# Editing a nanobody against an interleukin-17C-like protein

The target is an interleukin-17C-like protein from Atheriniformes.

Target sequence: MRTCDQLKESRDTCEQAVDDVLKGEKNETNLRSLSPWEYCIDRDVGRFPTDISIARCLCQGCVTDQSNNMDYNSVPVCGQMMVLWRKKCPQNPDKYVVRKYFISVPVGCTCVRPGYTSSHK

Starting nanobody, numbered sequentially along the chain: QVKLEESGGGLVQAGRSLRLSCAASEHSISYPIYGWFRQAPGKERESVAVIEWGSGDTSYADSVKGRFTISRDNAKKTLYLQMNSLKPEDTAVYYCAAGKPFDEDNASWGQGTQVTVSS

Computed backbone of the complex, before any changes:
Amino acid sequence: MRTCDQLKESRDTCEQAVDDVLKGEKNETNLRSLSPWEYCIDRDVGRFPTDISIARCLCQGCVTDQSNNMDYNSVPVCGQMMVLWRKKCPQNPDKYVVRKYFISVPVGCTCVRPGYTSSHK
Amino acid sequence: QVKLEESGGGLVQAGRSLRLSCAASEHSISYPIYGWFRQAPGKERESVAVIEWGSGDTSYADSVKGRFTISRDNAKKTLYLQMNSLKPEDTAVYYCAAGKPFDEDNASWGQGTQVTVSS
């Protein structure tokens, strides 16, 4: 599995994702979804776990009968994940401060209707 | 790195309100802490309000509690600072920032927006 920085060099991934969904030849849920996504590794050496698999939506719209339909939006679905952050102590560089922290991690994508800004609630 | 752009500053009379916005280029799980800071002429930059993006947990400087509110809009990737009951001592350049817990030295900063409160 590639890091997320490595995946940024790919292009036209939505067109390939649409083709994969329409052909129906893939078994993986993320490649069968009407809001398809890929996984990549977010890597941070100051974090435990250092490597976290995250989802990135492959299309801005959603796959319908024949194409990427921009009447809908693909949006990430996020889960909470506990991580530990460490930093060297300023007064004692041989020691670390470790703190528990909860982050929001995209774990897949879902298809939603486009609409108003979230300020409309 | 997250790129940040502030807007909404300006000249406002004391007692009035102003809302600052900070647009983020994208979210990163590596930068879960967002905040507003300010620097008045001849003074050091100070923390105004901080929000943990995921949980929504906030903290405020004592000088702004009850008057300022930090918030975020997840869909728009935008951080806000609602400033009510403004005082002349709130005059400063306001900066938004994004960073990691305990690592303020490596935060990403915006360019700043001037807020001037007249008597």
């Amino acid at each position: 599995m590639r890091t997320c920085d490595q995946l940024k060099e790919s292009r036209d991934t939505c067109e390939q994702a649409v083709d994969d969904v329409l052909k129906g030849e893939k078994n993986e849920t993320n490649l069968r979804s009407l809001s398809p996504w890929e996984y990549c590794i977010d890597r941070d050496v100051g974090r435990f776990p250092t490597d976290i698999s995250i989802a990135r939506c492959l299309c801005q719209g959603c796959v319908t009968d024949q194409s990427n339909n921009m009447d809908y939006n693909s949006v990430p679905v996020c889960g909470q994940m506990m991580v530990l952050w460490r930093k060297k102590c300023p007064q004692n560089p041989d020691k670390y401060v470790v703190r528990k922290y909860f982050i929001s991690v995209p774990v897949g994508c879902t298809c939603v209707r486009p609409g108003y800004t979230s300020s409309h609630k | 790195q997250v790129k940040l752009e502030e807007s909404g500053g300006g000249l406002v009379q004391a007692g009035r309100s102003l809302r600052l916005s900070c647009a983020a280029s994208e979210h990163s799980i590596s930068y879960p802490i967002y905040g507003w800071f300010r620097q008045a002429p001849g003074k050091e930059r100070e923390s105004v309000a901080v929000i943990e993006w995921g949980s929504g947990d906030t903290s405020y400087a004592d000088s702004v509690k009850g008057r300022f509110t930090i918030s975020r809009d997840n869909a728009k990737k935008t951080l806000y600072l609602q400033m009510n009951s403004l005082k002349p001592e709130d005059t400063a350049v306001y900066y938004c920032a994004a960073g990691k817990p305990f690592d303020e030295d490596n935060a990403s900063w915006g360019q700043g927006t001037q807020v001037t409160v007249s008597s």

All structures and outcomes here are model predictions, and none has been tested in the lab.

## CDR1 position 30 and the CDR3 loop

Introduced into the binder, S30R/P101A gives a predicted affinity about equal to that of the template (the best design so far, here the starting one). In CDR1, Ser30 hydrogen-bonds to target Asp44, whereas Arg30 forms salt bridges with target Asp5 and Asp42 and bonds to the Arg43 backbone. In CDR3, Ala101 loses the proline's packing on target Trp85 and Tyr101, and binder Phe102 lets go of target Lys87 and Arg99. Gains and losses may cancel, and the template stays.

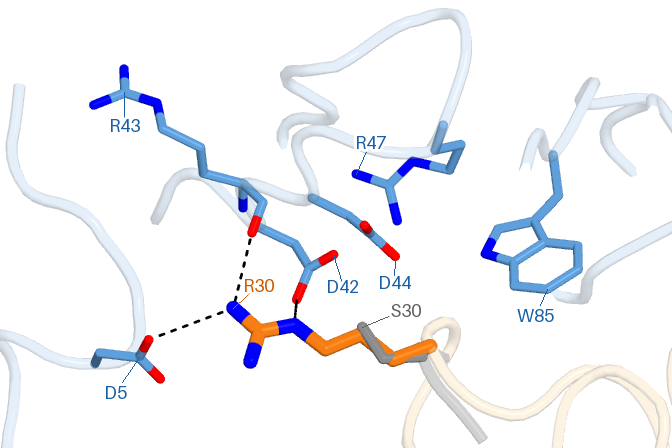
S30R near target Asp5, Asp42, Arg43 and Asp44, with the old side chain gray, the new one orange and target residues blue. The close-ups each come from a single predicted structure, whose polar contacts are dashed; the text follows the consensus of the predictions, so the two can differ.

Summary for S30Y/P101V: a large predicted setback. The model cannot place this mutant confidently, so there are no new contacts to read. Tyrosine may be too bulky beside target Asp44, or valine may not reproduce the way proline sits on target Trp85 and Tyr101.

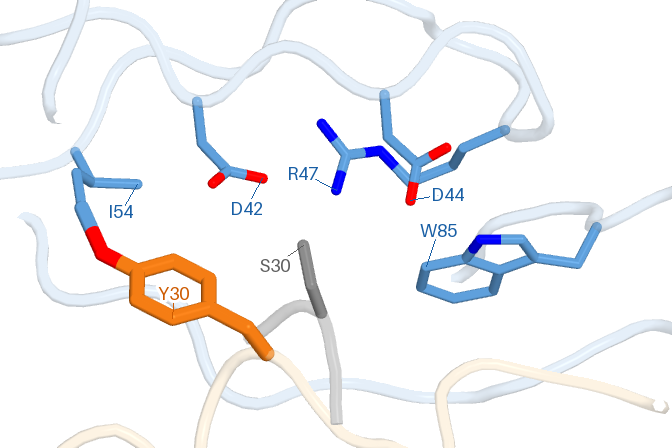
S30Y with target Asp42, Asp44, Arg47 and Trp85.

What K100N/A107P produces, where the target is concerned, is essentially unaltered predicted binding. Binder Lys100 has a salt bridge to target Asp44 and lies against Trp85, while Asn100 makes no lasting contact, and neither does position 107 before or after. The pose shifts, letting binder Ser28 hydrogen-bond to Asp44, which may compensate. The lysine looks dispensable here, but the template is unchanged.

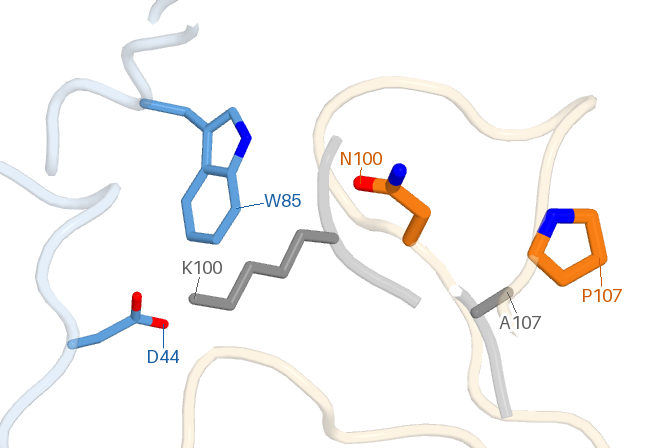
K100N/A107P with target Asp44 and Trp85.

If K100E/P101T/D103S is engineered into this binder, the target is expected to find it a far looser partner. No reliable pose emerges. Glu100 puts a negative charge where lysine pairs with target Asp44, so repulsion is plausible in a way it is not for neutral asparagine. The mutant also gives up the Pro101 ring and binder Asp103, which only grazes target Lys87, so the cause is not isolated.

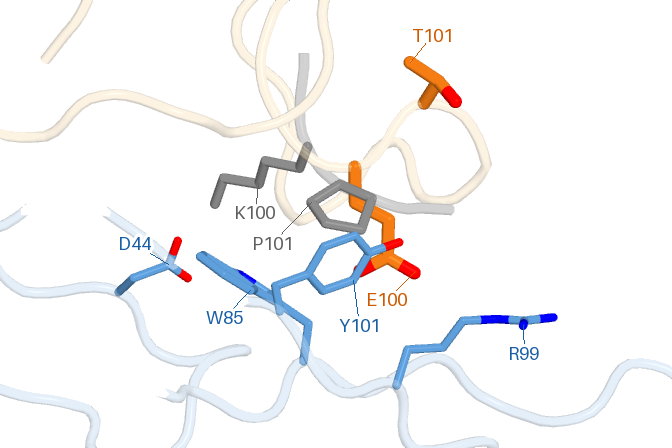
K100E and P101T with target Asp44, Trp85, Arg99 and Tyr101.

## Position 29 and the residues facing the target's strands

I29V/F102Y, applied to this binder, yields a design predicted to be roughly equivalent to the template. Binder Ile29 rests on target Asp42, Ile52 and Ile103; the shorter valine keeps only Asp42, adding a backbone hydrogen bond to it. Binder Phe102 packs on target Arg99 and bonds through its backbone to Lys87, whereas Tyr102 lies against target Tyr101. The pose is different, so this tie does not show that the original arrangement accepts either edit. Neither is kept.

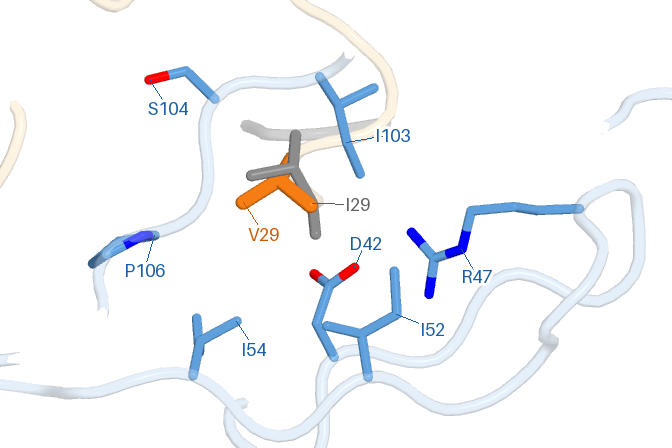
I29V with target Asp42, Ile52, Ile54 and Ile103.

Introduced into the binder, E52V/P101R leaves the computed affinity badly compromised. Binder Glu52, in CDR2, both hydrogen-bonds to and packs on target Tyr101, and valine has no polar group for that bond. Arg101 replaces a compact ring on the same tyrosine with a long, charged chain. The docking is too uncertain to say which matters more.

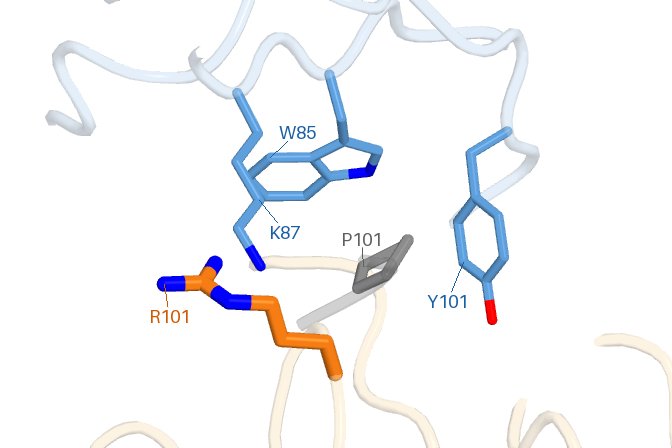
P101R laid onto the earlier design's pose, with target Trp85, Lys87 and Tyr101.

Summary for I29G/S30D/E52H: a severe predicted setback, with no convincing pose. Glycine removes the binder side chain that covers target Ile52 and Ile103. Asp30 brings a negative charge toward target Asp42 and Asp44, and His52 changes the group that bonds to target Tyr101. Any of these could contribute.

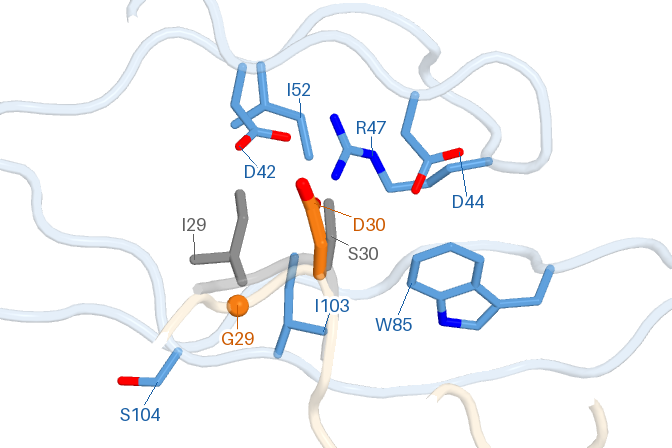
I29G and S30D laid onto the earlier design's pose, with target Asp42, Asp44, Ile52 and Ile103.

What I29T/P32M produces is much weaker predicted binding. The complex is not modelled with confidence. Threonine introduces a hydroxyl where binder Ile29 meets the target's isoleucines. Methionine replaces binder Pro32, which sits on target Tyr101 and probably helps hold CDR1 in shape.

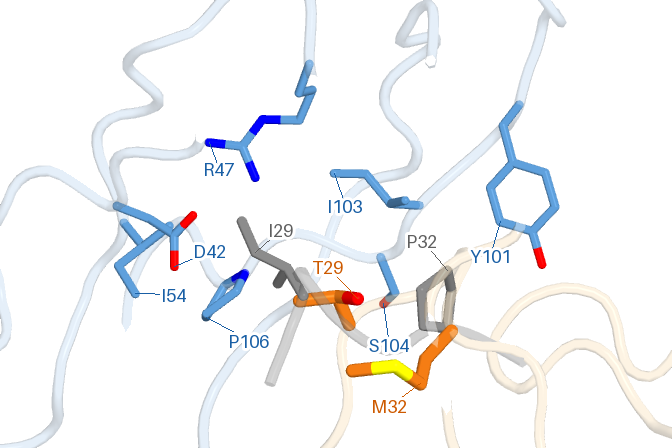
I29T/P32M laid onto the earlier design's pose, with target Asp42, Ile54, Tyr101 and Ile103.

If I29K/F102W is engineered into this binder, the target should find it a much looser partner, according to the model. Again there is no dependable pose. Lys29 might in principle pair with target Asp42, but it also carries charge into a partly hydrophobic spot. Tryptophan may be too large for the place binder Phe102 occupies by target Lys87 and Arg99.

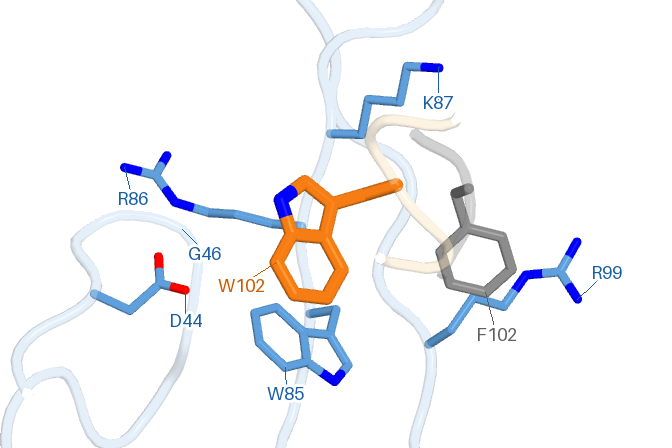
F102W laid onto the earlier design's pose, with target Trp85, Arg86, Lys87 and Arg99.

## CDR1 at the aspartates and CDR3 at position 102

I29L/S30H, applied to this binder, yields a tighter predicted binder of the target. Leu29 keeps the packing on target Asp42 and Ile103, drops Ile52 and hydrogen-bonds through its backbone to Arg47. Where serine bonds only to target Asp44, His30 bonds to both Asp42 and Asp44 and rests against the latter. An imidazole can donate hydrogen bonds and offer a flat packing face, which seems to suit these carboxylates.

CDR2 engages further too: binder Glu52 and Gly54 bond to the backbone of the target's own Phe102, and binder Ser55 packs on that residue. The two edits share the credit, and this mutant becomes the template.

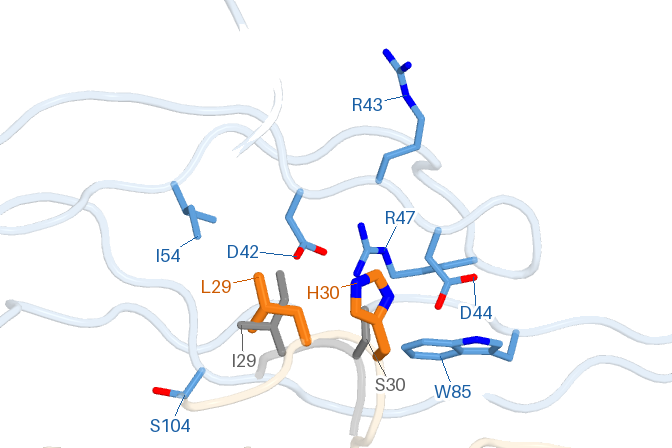
I29L/S30H with target Asp42, Arg43, Asp44 and Arg47.

Introduced into the new template, G99K/F102L/A107P gives an improved predicted affinity. Binder positions 99 and 107 have no persistent target contact before or after. In the template, binder Phe102 lies among target Trp85, Arg86, Lys87, Val97, Val98 and Arg99. Leu102 keeps all of these except Val98, retains the backbone hydrogen bond to Lys87 and adds one to target Tyr101.

The smaller, flexible leucine may fit more easily among these strand residues, although Lys99 and Pro107 could help by shaping CDR3. Binder Glu52 also now packs on target Phe102, and framework Asn74 reaches target Cys78. All three edits carry forward.

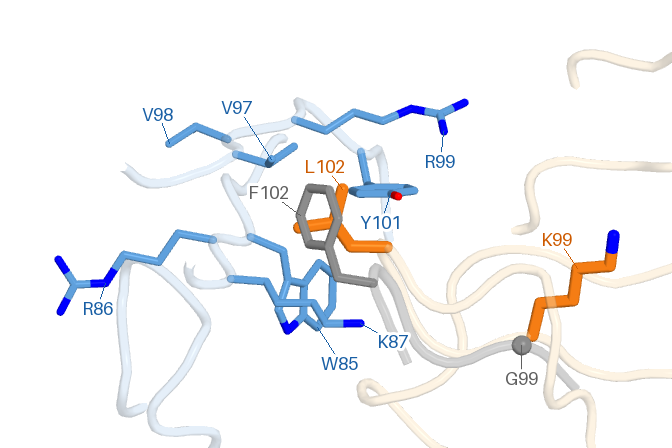
F102L and G99K with target Trp85, Arg86, Lys87, Val97, Arg99 and Tyr101.

## CDR2, CDR1 and the surface around target Tyr101

Summary for E52M/W53T/P101V: a major predicted setback. The model finds no trustworthy placement. Methionine has roughly the reach of binder Glu52 but lacks the carboxylate that bonds to the backbone of target Phe102. Binder Trp53 only brushes the target, though it could support CDR2, and Val101 again removes the proline from target Trp85 and Tyr101.

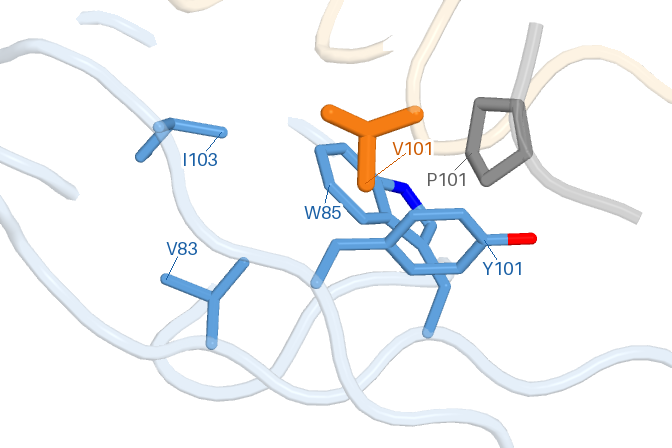
P101V laid onto the earlier design's pose, with target Val83, Trp85, Tyr101 and Ile103.

What L29V/P32Q produces, in the model, is far weaker binding. Val29 still packs on target Asp42 and Ile103 and adds Ile54. Gln32, however, touches target Ile103 instead of Trp85 and Tyr101, where the proline sits. Binder Ile33 comes off Tyr101, and binder Glu52 loses its hold on target Phe102. Since valine keeps its contacts and appeared in an earlier neutral mutant, losing Pro32 is the likelier cause, though this is an inference.

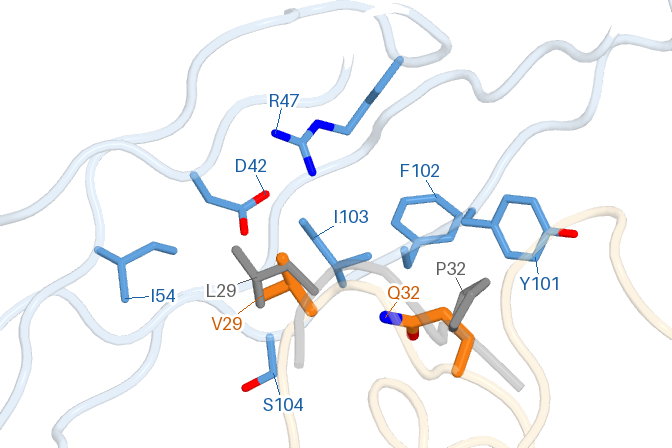
L29V/P32Q with target Asp42, Ile54, Tyr101, Phe102 and Ile103.

If L29Y/E52P is engineered into this binder, the target is predicted to find it a far looser partner. The binding mode is left unresolved. Tyrosine may overfill the space binder Leu29 takes beside target Asp42 and Ile103. Pro52 cannot make the glutamate's side-chain bond to target Phe102 and may distort CDR2.

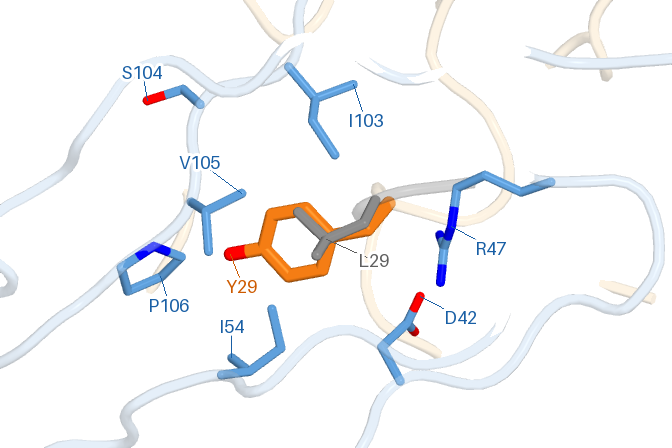
L29Y with target Asp42, Arg47, Ile54 and Ile103.

E26G/S28T, applied to this binder, yields a design computed to bind more tightly than the template. Neither CDR1 position touches the target consistently, before or after. Between them, binder His27 now hydrogen-bonds to and packs on Asp5 in a target helix, and Leu29 regains its backbone bond to target Arg47. Meanwhile Leu29 leaves target Ile103, and His30 loses its hydrogen bond to Asp44.

The effect looks indirect: glycine may let the loop rearrange, or removing a glutamate may ease the approach to an acidic surface. This mutant is the new template.

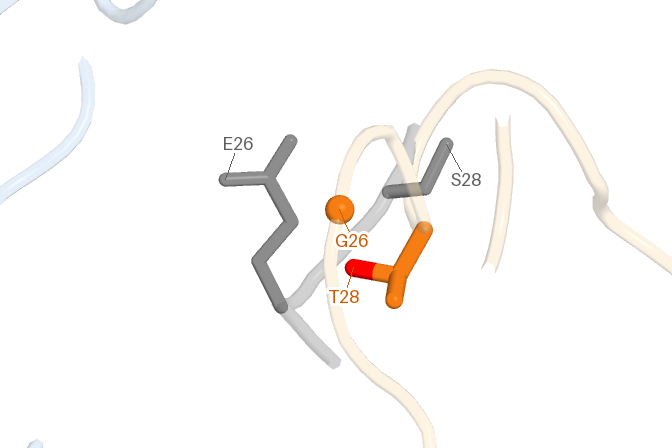
E26G/S28T with the old binder laid onto the new pose and no target residue close enough to draw.

Introduced into this template, E52D/G54A/L102Y gives a predicted affinity that is heavily compromised. The shorter Asp52 packs on target Tyr101 and no longer bonds to the Phe102 backbone. Ala54 touches target Phe102 but loses the glycine's backbone bonds to it and to Gln80. Binder Tyr102 leaves the leucine's site and rests on target Lys88. The pose shifts, and a new salt bridge from binder Glu104 to target Lys87 evidently does not make up for losses in both loops. The template stays.

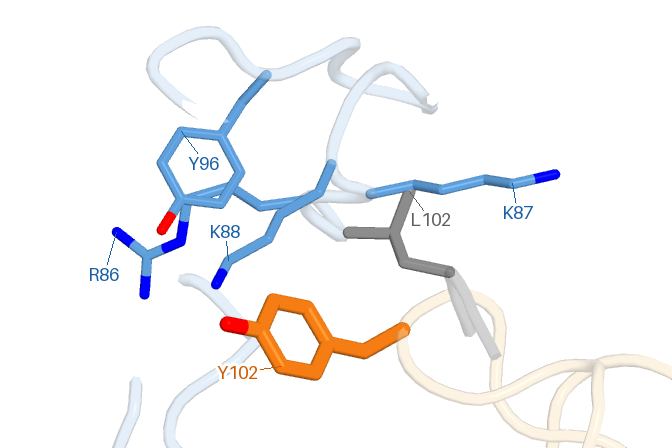
L102Y with the old binder laid onto the new pose, alongside target Arg86, Lys87, Lys88 and Tyr96.

## What the predictions favor against this target

The best design carries E26G/S28T/I29L/S30H/G99K/F102L/A107P and is predicted to bind far better than the starting nanobody, with a confidently modelled interface.

Final sequence: QVKLEESGGGLVQAGRSLRLSCAASGHTLHYPIYGWFRQAPGKERESVAVIEWGSGDTSYADSVKGRFTISRDNAKKTLYLQMNSLKPEDTAVYYCAAKKPLDEDNPSWGQGTQVTVSS

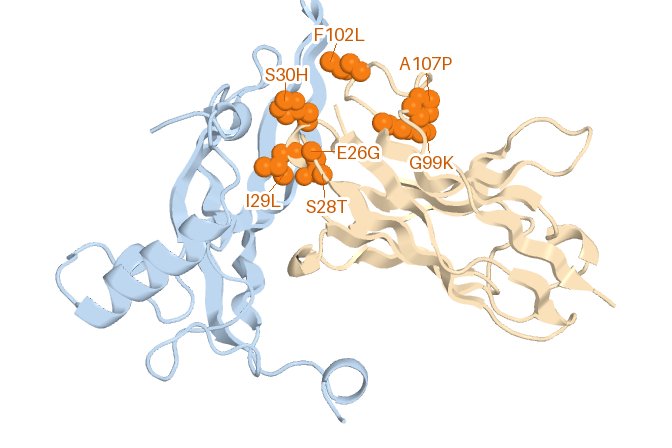
The final complex, with the target pale blue, the binder pale orange and side chains that differ from the start as orange spheres.

In CDR1, the predictions favor hydrogen-bond donors facing the target's aspartates: binder His27 at Asp5, and His30 at Asp42, Asp44 and the Arg43 backbone. Position 29 suits a medium aliphatic side chain, with leucine lying on target Asp42 and Ile54. Gly26 and Thr28 seem to help indirectly.

Target Trp85 and Tyr101 form an aromatic surface for binder Pro32 and Pro101, with Ile33 also on the tyrosine. Both prolines are worth keeping, although alanine at 101 is tolerated alongside S30R.

In CDR2, the predictions favor Glu52 and Gly54, which bond to the backbone of target Phe102. Every mutant that replaces Glu52 fares far worse, though each has other edits too. In CDR3, they favor leucine at 102, among target Trp85, Arg86, Lys87, Val97 and Arg99, with binder Glu104 pairing with Arg99. Framework Asn74 and Ala75 extend the interface to target Cys78 and Pro76.

The predictions argue against acidic residues at binder positions 30 and 100, tyrosine at 30, tryptophan at 102, and glycine, polar or aromatic residues at 29. Tyrosine at 102 appears only in altered poses and brings no predicted gain. Because every mutant combines edits, these preferences describe patterns across designs rather than isolated effects.